Scientist: The target is a bacterial SCP2 domain-containing protein, with the sequence MRFLTAEWVDALDAALDAAHDVAEATRGIELVVQQEIHFAPEGDSAFHMSFQRGRVSARHGRHAEPDICFSQDYDTAVAIATGRLSAQTAFLQHRLRVQGDVVRLLEYQGALARVADVFAQLRENTEY

The starting minibinder is SKEYSEVEYIVVAIDLLNGGKTKEEIEEKLKYNKDEKYIRKILEAILKDNYGDEGKKQLRKMIEFFKKNGNYKAAKIVEEFLKEIQ

Modelled complex:
């Protein structure tokens, strides 16, 4: 499945739902994180992840009220996901914009490691 | 030492949510980027990405967060940064 397509988002959602360690780690979190992707092969797209006190879901499209919004082009997202670019570098170079309630990122960063494991799990079946 | 690393955990969270490296890999790299200059670059990026007063509002919230958690060194770094840009 191709990275950041609706099919890929559906696979992410299924993997998040199946991950008991994610549910345990995110019990104290309420957060909506949106991703805006520009210049993907099939055009501009978006998806969002919703954290609802242990339930984590991913949906294609835009949420009405995201707490945090990431904005980047497709090539930047691929570079980060494949390890060719650090998110730190992308953020400091304004290739990855971060808008919204960023203090929530500090508050919740410890729990997000289990979410990253799900992204890593998807990598085997992802086409970049 | 631990107090300084808390501002840069914004970058850790960003990496984790964008499908980057594992938390351990990110933290290992942060061992070489813990100085105040690096932290100030993060604060500058927050201001640039968040238009109008939203960036400054986030930095004030960050100061309160650090004070509530007893991280007065990190709070002071953010306070001094805000004074310089006001």
């Amino acid at each position: 499945m191709r990275f950041l397509t609706a099919e890929w988002v559906d696979a992410l959602d299924a993997a998040l739902d199946a991950a008991h360690d994610v549910a345990e780690a995110t019990r104290g979190i309420e957060l909506v994180v949106q991703q805006e992707i520009h210049f993907a092969p099939e055009g501009d797209s978006a998806f969002h992840m919703s954290f609802q006190r242990g339930r984590v879901s991913a949906r294609h499209g835009r949420h009405a009220e995201p707490d945090i919004c990431f904005s980047q082009d497709y090539d930047t997202a691929v570079a980060i996901a494949t390890g060719r670019l650090s998110a730190q570098t992308a953020f400091l170079q304004h290739r990855l914009r971060v808008q919204g309630d960023v203090v929530r990122l500090l508050e919740y960063q410890g729990a997000l490691a289990r979410v990253a494991d799900v992204f890593a799990q998807l990598r085997e079946n992802t086409e970049y | 030492s631990k107090e300084y690393s808390e501002v840069e955990y914004i970058v850790v969270a960003i990496d984790l949510l964008n499908g980057g490296k594992t938390k351990e890999e990110i933290e290992e790299k942060l061992k070489y980027n813990k100085d105040e200059k690096y932290i100030r670059k993060i604060l500058e990026a927050i201001l640039k990405d968040n238009y109008g007063d939203e960036g400054k509002k986030q930095l004030r919230k960050m100061i309160e967060f650090f004070k509530k958690n007893g991280n007065y060194k990190a709070a002071k770094i953010v306070e001094e940064f805000l004074k310089e840009i006001q």

Colleague: All structures and binding outcomes here come from prediction, not measurement.

Scientist: The first round is D15N+L16Y in helix 1. Binder Asp15 hydrogen-bonds to the backbone of target Ala87, and Leu16 rests on target Leu112, Ala113 and Ala116. What happens?

Colleague: The pair is predicted to boost binding and becomes the reference. Tyr16 covers the same patch, while Asn15 touches Ala87 without the hydrogen bond. A broader ring or the removal of a charge may help.

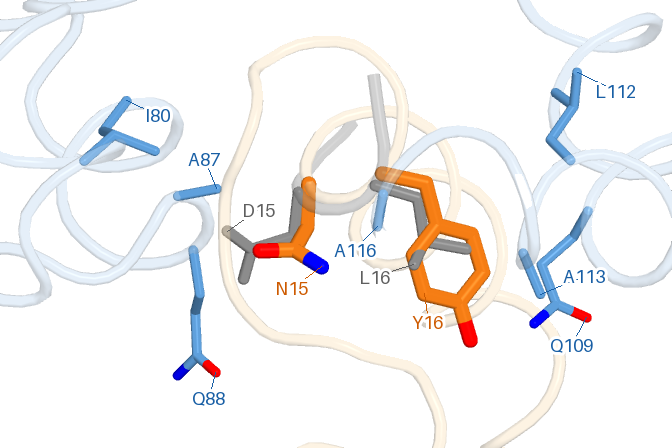
L16Y and D15N near target Ala87, Leu112, Ala113 and Ala116, with old side chains gray, new ones orange and target residues blue. Throughout, dashed lines are the polar contacts of just the one model drawn; only those that persist from model to model count as bonds in the text.

Scientist: Next is K48Y+D49S in helix 3. Lys48 touches target His94, and Asp49 meets target Arg97 and hydrogen-bonds with Val98 and Gln99.

Colleague: Predicted binding is about level, so the reference stays. Tyr48 still meets His94, and Ser49 keeps the hydrogen bonds, which suggests they need no negative charge.

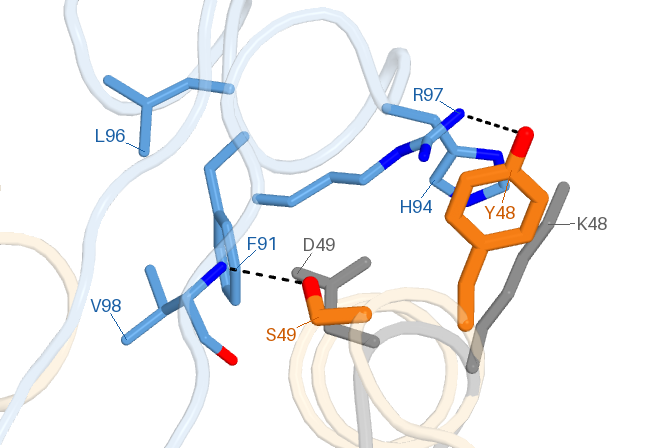
D49S and K48Y beside target His94, Arg97 and Val98.

Scientist: What about Q58F+F65R in helix 4? Gln58 hydrogen-bonds to the target backbone at Val102 and Val103, while Phe65 lies against target Val103, Leu106 and Glu107.

Colleague: This is expected to reduce affinity sharply, with no reliable placement of the binder. Phenylalanine cannot make glutamine's hydrogen bonds, and arginine brings charge to a largely nonpolar patch. Either could be responsible.

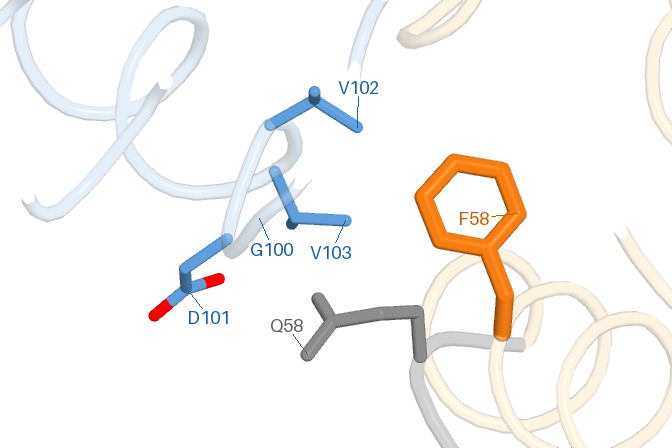
Q58F beside target Gly100, Asp101, Val102 and Val103.

Scientist: Then comes N18S+E24Y+I42K+F65E. On the target, Asn18 hydrogen-bonds to Gln35 and Gln72, Glu24 pairs with Arg114, Ile42 grazes Phe91 and Leu92, and Phe65 covers Leu106.

Colleague: The set is computed to be highly unfavorable, and the binder's position is again uncertain. Placing charges beside hydrophobic surfaces is a plausible cause, though the polar contacts may matter too.

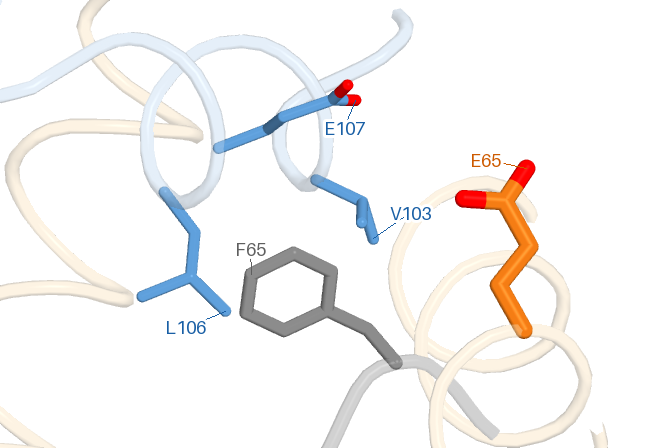
F65E near target Val103, Leu106 and Glu107, with the variant laid onto the earlier pose.

Scientist: And I42A+F66Y? Ile42 in helix 3 brushes target Phe91 and Leu92, and Phe66 in helix 4 touches target Leu106.

Colleague: The modelled interface deteriorates greatly. Both replacements keep those contacts, and although binder Glu24 loses its salt bridge, the contacts hardly explain so large a drop. The binder's own packing might suffer.

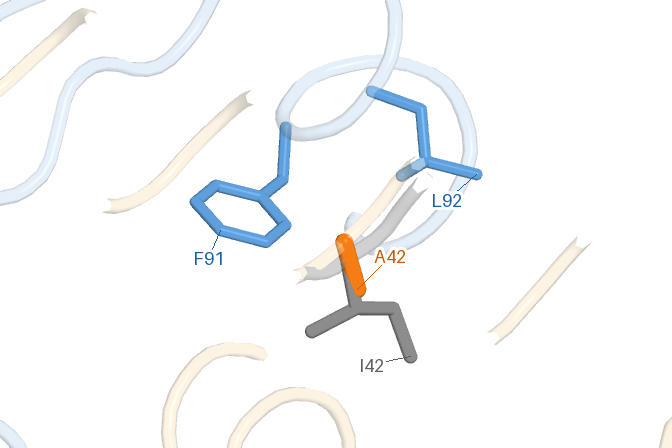
I42A beside target Phe91 and Leu92.

Scientist: In helix 1, how does I10V+N15H+L17F fare? Ile10 meets target Leu106, Asn15 meets target Ala87, and Leu17 sits among target Val33, Phe51, Phe70 and Leu112.

Colleague: It is predicted to diminish binding. Val10 and His15 keep their partners, and Phe17 also reaches target Met49 and Val115. Binder Gly19 loses its backbone hydrogen bond to target Arg123, so the larger ring may nudge the adjoining loop.

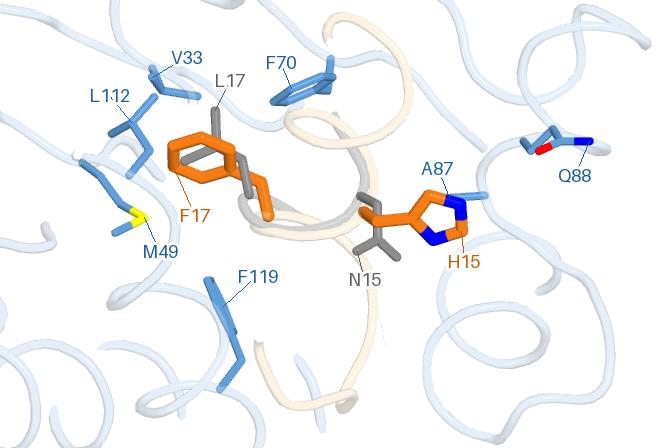
L17F and N15H near target Val33, Met49, Phe70, Ala87 and Leu112.

Scientist: What of Y4K+I10V? Tyr4, early in helix 1, has no lasting target contact, and Ile10 touches target Leu106.

Colleague: Expected affinity is essentially unchanged, and the reference stands. Lys4 stays clear of the target and Val10 retains Leu106. That points to His15 or Phe17 for the previous round's loss.

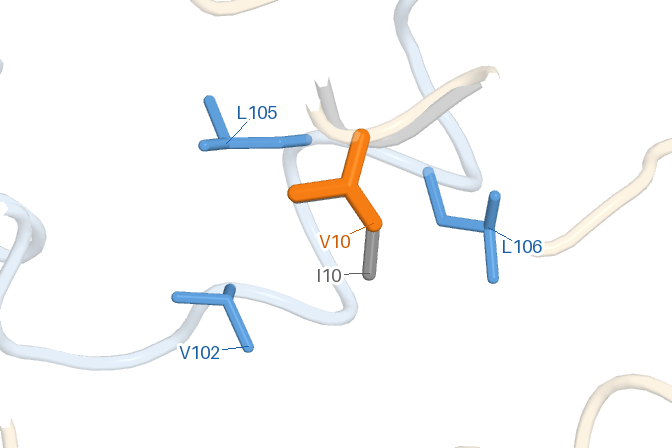
I10V beside target Val102, Leu105 and Leu106.

Scientist: Next is K23V+I42Y. Lys23 in helix 2 leans on target Ala113, and Ile42 skims target Phe91 and Leu92.

Colleague: The pair is computed to be strongly unfavorable. Val23 loses contact, Tyr42 hydrogen-bonds to the backbone of target Gly83, and binder Val11 leaves target Phe91. The whole binder shifts, perhaps to accommodate the tyrosine.

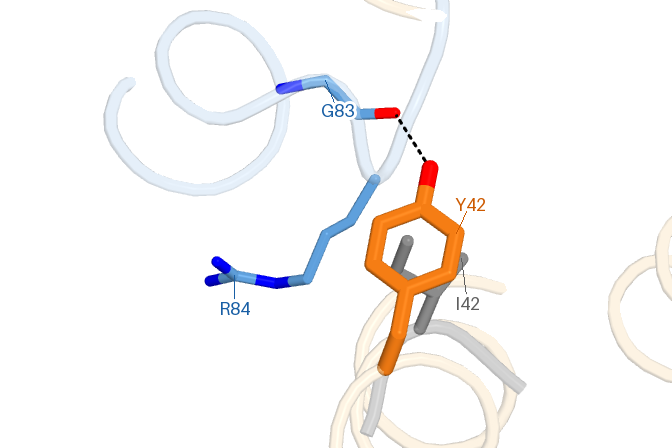
I42Y near target Gly83 and Arg84, with the old binder laid onto the new pose.

Scientist: How about Y9M+T22S? Tyr9 in helix 1 contacts target Gln109, and loop residue Thr22 lightly touches target Ala116 and Asp117.

Colleague: Predicted binding holds steady, so neither is kept. Both replacements retain their partners, suggesting that position 9 needs no ring. Binder Glu24's salt bridge to target Arg114 disappears here too, so it seems dispensable.

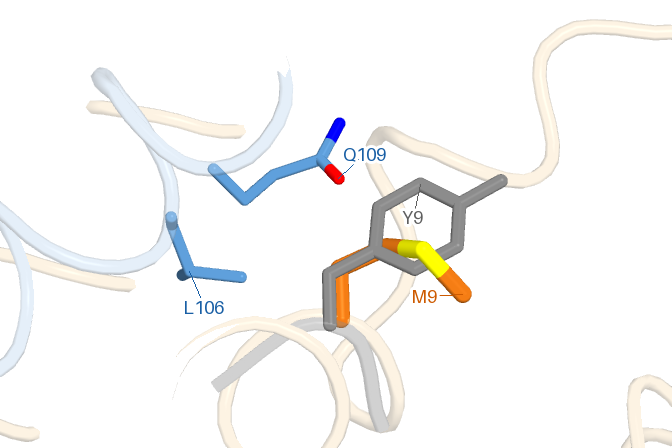
Y9M beside target Leu106 and Gln109.

Scientist: Now Y9I+N18L+D49E. On the target, Tyr9 meets Gln109, Asn18 hydrogen-bonds to Gln35 and Gln72, and Asp49 to the Val98 backbone.

Colleague: This is expected to reduce affinity greatly. Ile9 adds target Leu106, Leu18 nestles against target Phe70, Ile80 and Leu96, and Glu49 forms a salt bridge with target Arg97. But the hydrogen bonds you name are gone, and the new contacts apparently cannot compensate.

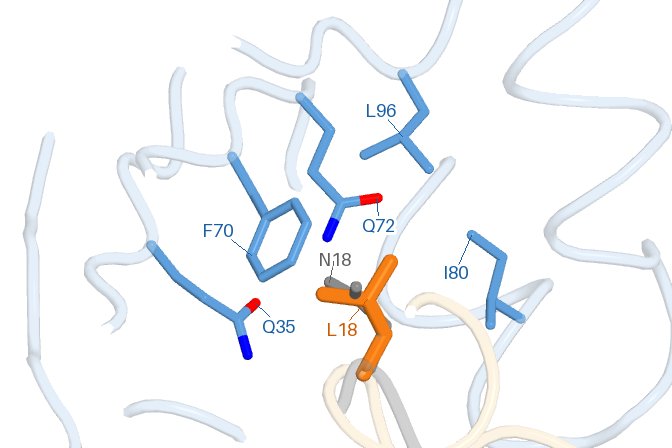
N18L among target Gln35, Phe70, Gln72, Ile80 and Leu96.

Scientist: What does Y9K+K23R+F65Y do? On the target, Tyr9 touches Gln109, Lys23 touches Ala113, and Phe65 spans Val103, Leu106 and Glu107.

Colleague: The modelled interface improves, and this becomes the reference. Lys9 also reaches Leu106, and Tyr65 preserves the ring's contacts. Arg23 extends to target Arg114 despite their like charges, and its backbone hydrogen-bonds to target Asp117. Binder Asn15 gains hydrogen bonds to target Ala87 and Gln88. These additions may help, but no single change can be credited.

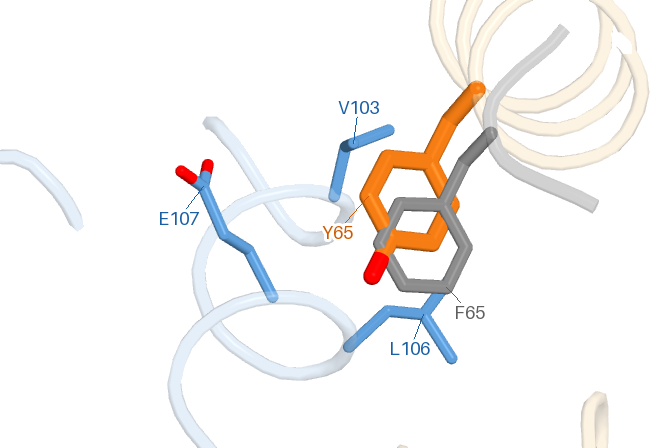
F65Y against target Val103, Leu106 and Glu107.

Scientist: Then I26Q+Y38F+I42V? Ile26 in helix 2 grazes target Ala116. In helix 3, Tyr38 hydrogen-bonds to target Gln88, and Ile42 brushes target Phe91 and Leu92.

Colleague: Together they are predicted to diminish binding. Gln26 loses contact, Phe38 cannot make the hydrogen bond, and Val42 still makes light contact. Binder Asn15 also loses hydrogen bonds, so a looser hold around Gln88 may contribute.

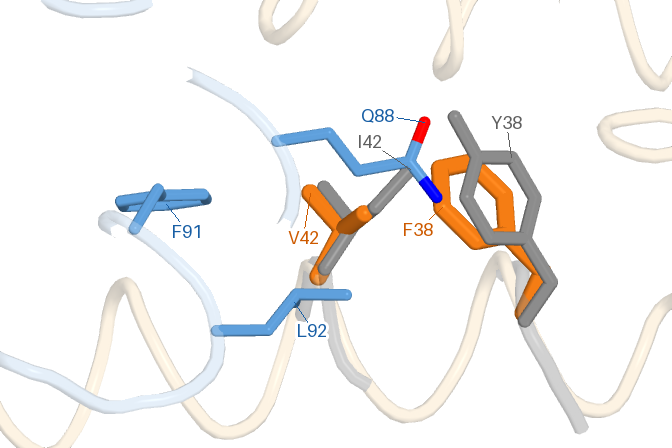
Y38F and I42V beside target Gln88, Phe91 and Leu92.

Scientist: Next is I10L+V12T+K21E+D49S. On the target, Ile10 meets Leu106, Val12 meets Gln109, loop residue Lys21 meets Ser86, and Asp49 hydrogen-bonds with Val98 and Gln99.

Colleague: The combination is expected to enhance affinity and is the new reference. Leu10 moves to target Leu105, while the others keep their partners. Binder Arg23 gains a salt bridge to target Asp117, and binder Gly20 a backbone hydrogen bond to target Arg123. D49S was part of a neutral pair earlier, so the other changes may matter more.

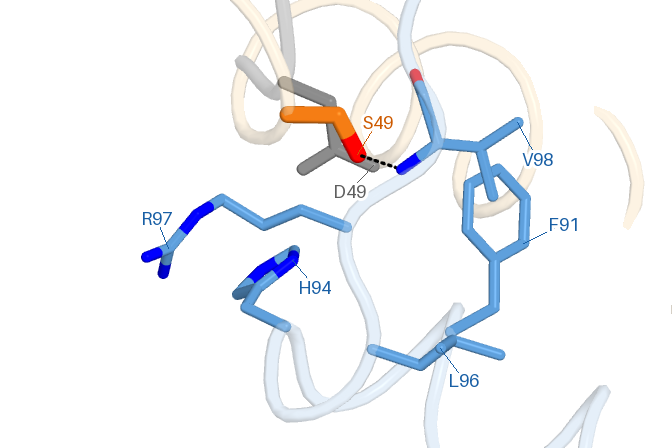
D49S near target Leu96, Arg97 and Val98.

Scientist: What about E6Y+K9A+L17Y+F66L? Glu6 grazes target Leu106, Phe66 rests on it, Lys9 touches target Gln109, and Leu17 sits among target Val33, Phe70 and Leu112.

Colleague: The modelled interface deteriorates severely. Tyr6 and Ala9 keep their partners, but Leu66 loses contact. Tyr17 hydrogen-bonds to the Val33 backbone and leaves Leu112, and binder Gly20 releases target Arg123. A bulky, polar ring may fit this hydrophobic pocket poorly.

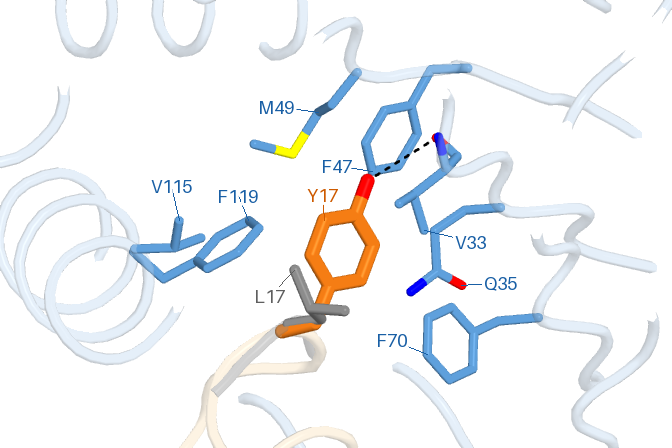
L17Y among target Val33, Gln35, Met49 and Phe70.

Scientist: And G19T+E27N? Gly19, just after helix 1, lies close to target Ile80 and Phe119, and Glu27 in helix 2 skims target Ala113.

Colleague: The pair is computed to be unfavorable. Thr19 adds only a faint contact with target Ala81, Asn27 loses contact, and binder Glu21 leaves target Ser86. The loop may need glycine's flexibility.

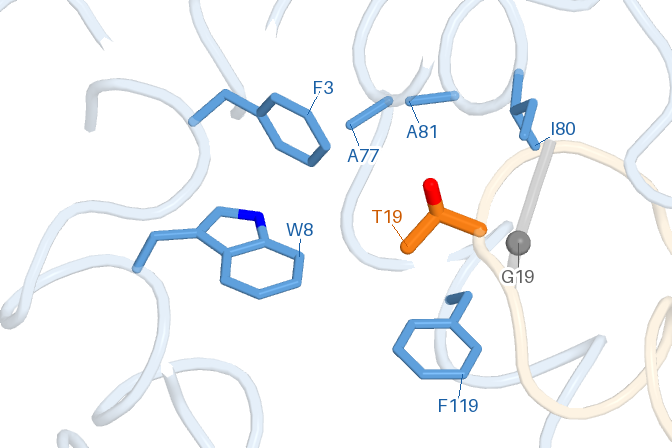
G19T near target Ile80, Ala81 and Phe119.

Scientist: How does V11Q+L17F fare? Val11 in helix 1 contacts target Gln88 and Phe91, and Leu17 meets target Val33, Phe70 and Leu112.

Colleague: It is expected to reduce affinity. Gln11 keeps its partners but puts a polar group against Phe91. Phe17 again reaches more of the pocket, while binder Asn15 loses a hydrogen bond to Gln88. Every ring tried at 17 accompanies a loss, suggesting leucine fits better, though none comes alone.

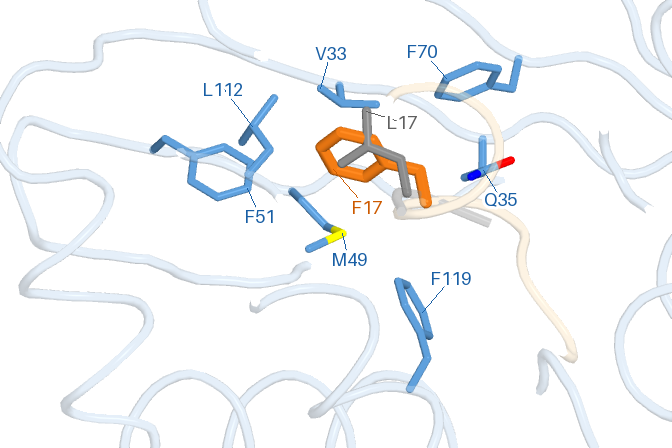
L17F among target Val33, Met49, Phe51, Phe70 and Leu112.

Scientist: Now Y16W+I26Y+K29N. Tyr16 covers target Gln109, Leu112 and Ala113. In helix 2, Ile26 brushes target Ala116 and Lys29 touches target Gln88.

Colleague: These are predicted to diminish binding. Trp16 hydrogen-bonds to the Gln109 backbone, Tyr26 grazes Gln88, and Asn29 loses contact. Binder Asn15 also gives up its hydrogen bonds to Gln88, which may outweigh tryptophan's gain.

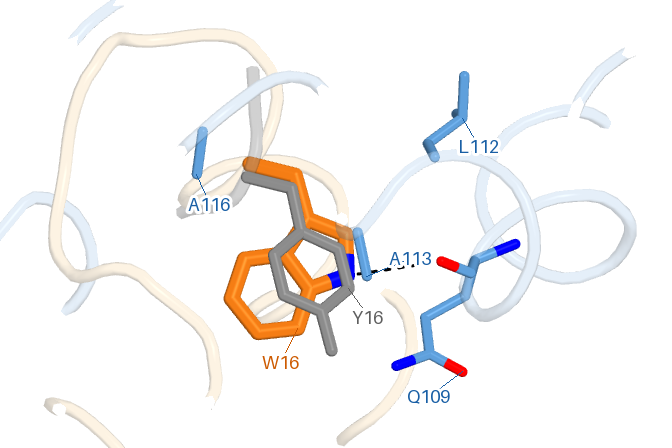
Y16W beside target Gln109, Leu112, Ala113 and Ala116.

Scientist: What of Y38F+Y51R? Tyr38 hydrogen-bonds to target Gln88 and rests on target Leu92, while loop residue Tyr51 skims target Arg97 and Gln99.

Colleague: The modelled interface is about as good as before, so the reference remains. Phe38 keeps Leu92, and Arg51 has no lasting contact. The Tyr38 hydroxyl seems optional, which shifts suspicion for the earlier loss toward I26Q or I42V.

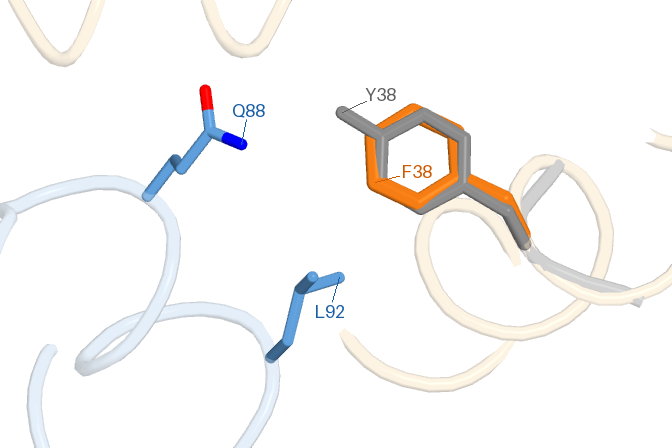
Y38F beside target Gln88 and Leu92.

Scientist: Then I26L+A45M+Q58F+Y65Q? On the target, Ile26 grazes Ala116, Ala45 in helix 3 meets Phe91 and Leu92, Gln58 hydrogen-bonds to the Gly100 and Val102 backbone, and Tyr65 spans Val103, Leu106 and Glu107.

Colleague: The set is computed to be very unfavorable. Leu26 loses contact and Met45 extends to target His94. Phe58 makes no hydrogen bonds, and Gln65 retains only Val103. As with Q58F+F65R, a weaker grip by helix 4 is a likely cause.

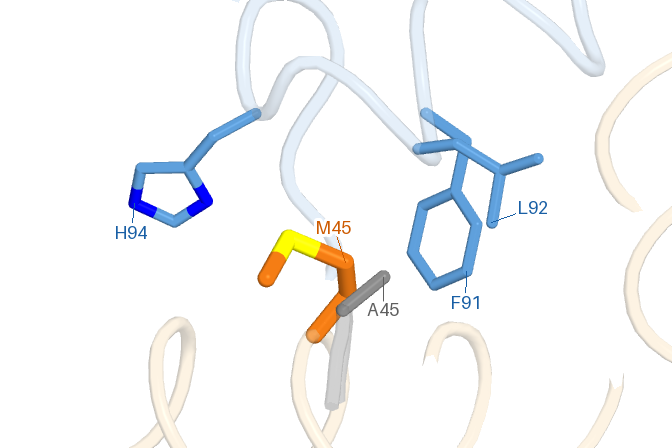
A45M near target Phe91, Leu92 and His94.

Scientist: Which design is best overall?

Colleague: The reference carrying Y9K+I10L+V12T+D15N+L16Y+K21E+K23R+D49S+F65Y. It has a confidently modelled interface and is predicted to bind far better than the start.

Its sequence is SKEYSEVEKLVTAINYLNGGETREEIEEKLKYNKDEKYIRKILEAILKSNYGDEGKKQLRKMIEYFKKNGNYKAAKIVEEFLKEIQ

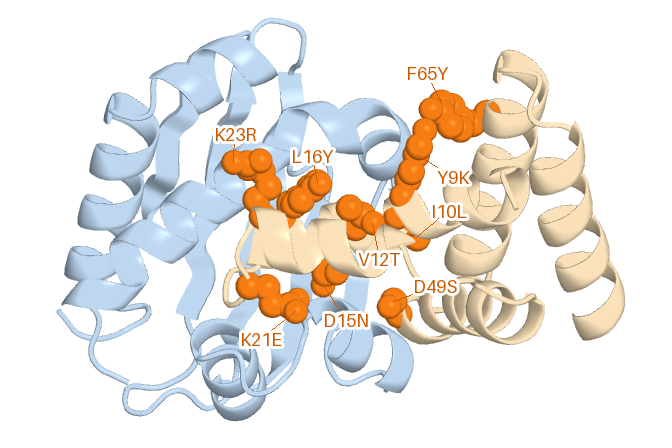
The final complex, with the target pale blue, the binder pale orange and side chains that differ from the start as orange spheres.

Scientist: So what does this target want from a binder?

Colleague: The predictions favor a largely hydrophobic helix 1: Leu10 on target Leu105, Val11 and Ile14 on target Phe91, Tyr16 over target Leu112 and Ala113, and Leu17 in the pocket by target Val33 and Phe70. Helix 4 seems to need rings at 65 and 66 against target Leu106.

Around these, they favor polar partners: Asn15 for target Gln88, Asn18 for target Gln35, Arg23 for target Asp117, and Ser49 or Asp49 and Gln58 for the target backbone from Val98 to Val102. Binder position 9 is fairly tolerant.

The predictions argue against rings at 17, charge at 65, nonpolar replacements at 18 or 58, and disturbing binder Gly19, Ile26 or Ile42, even though those touch the target only lightly. Since the changes all come in groups, each preference remains an inference.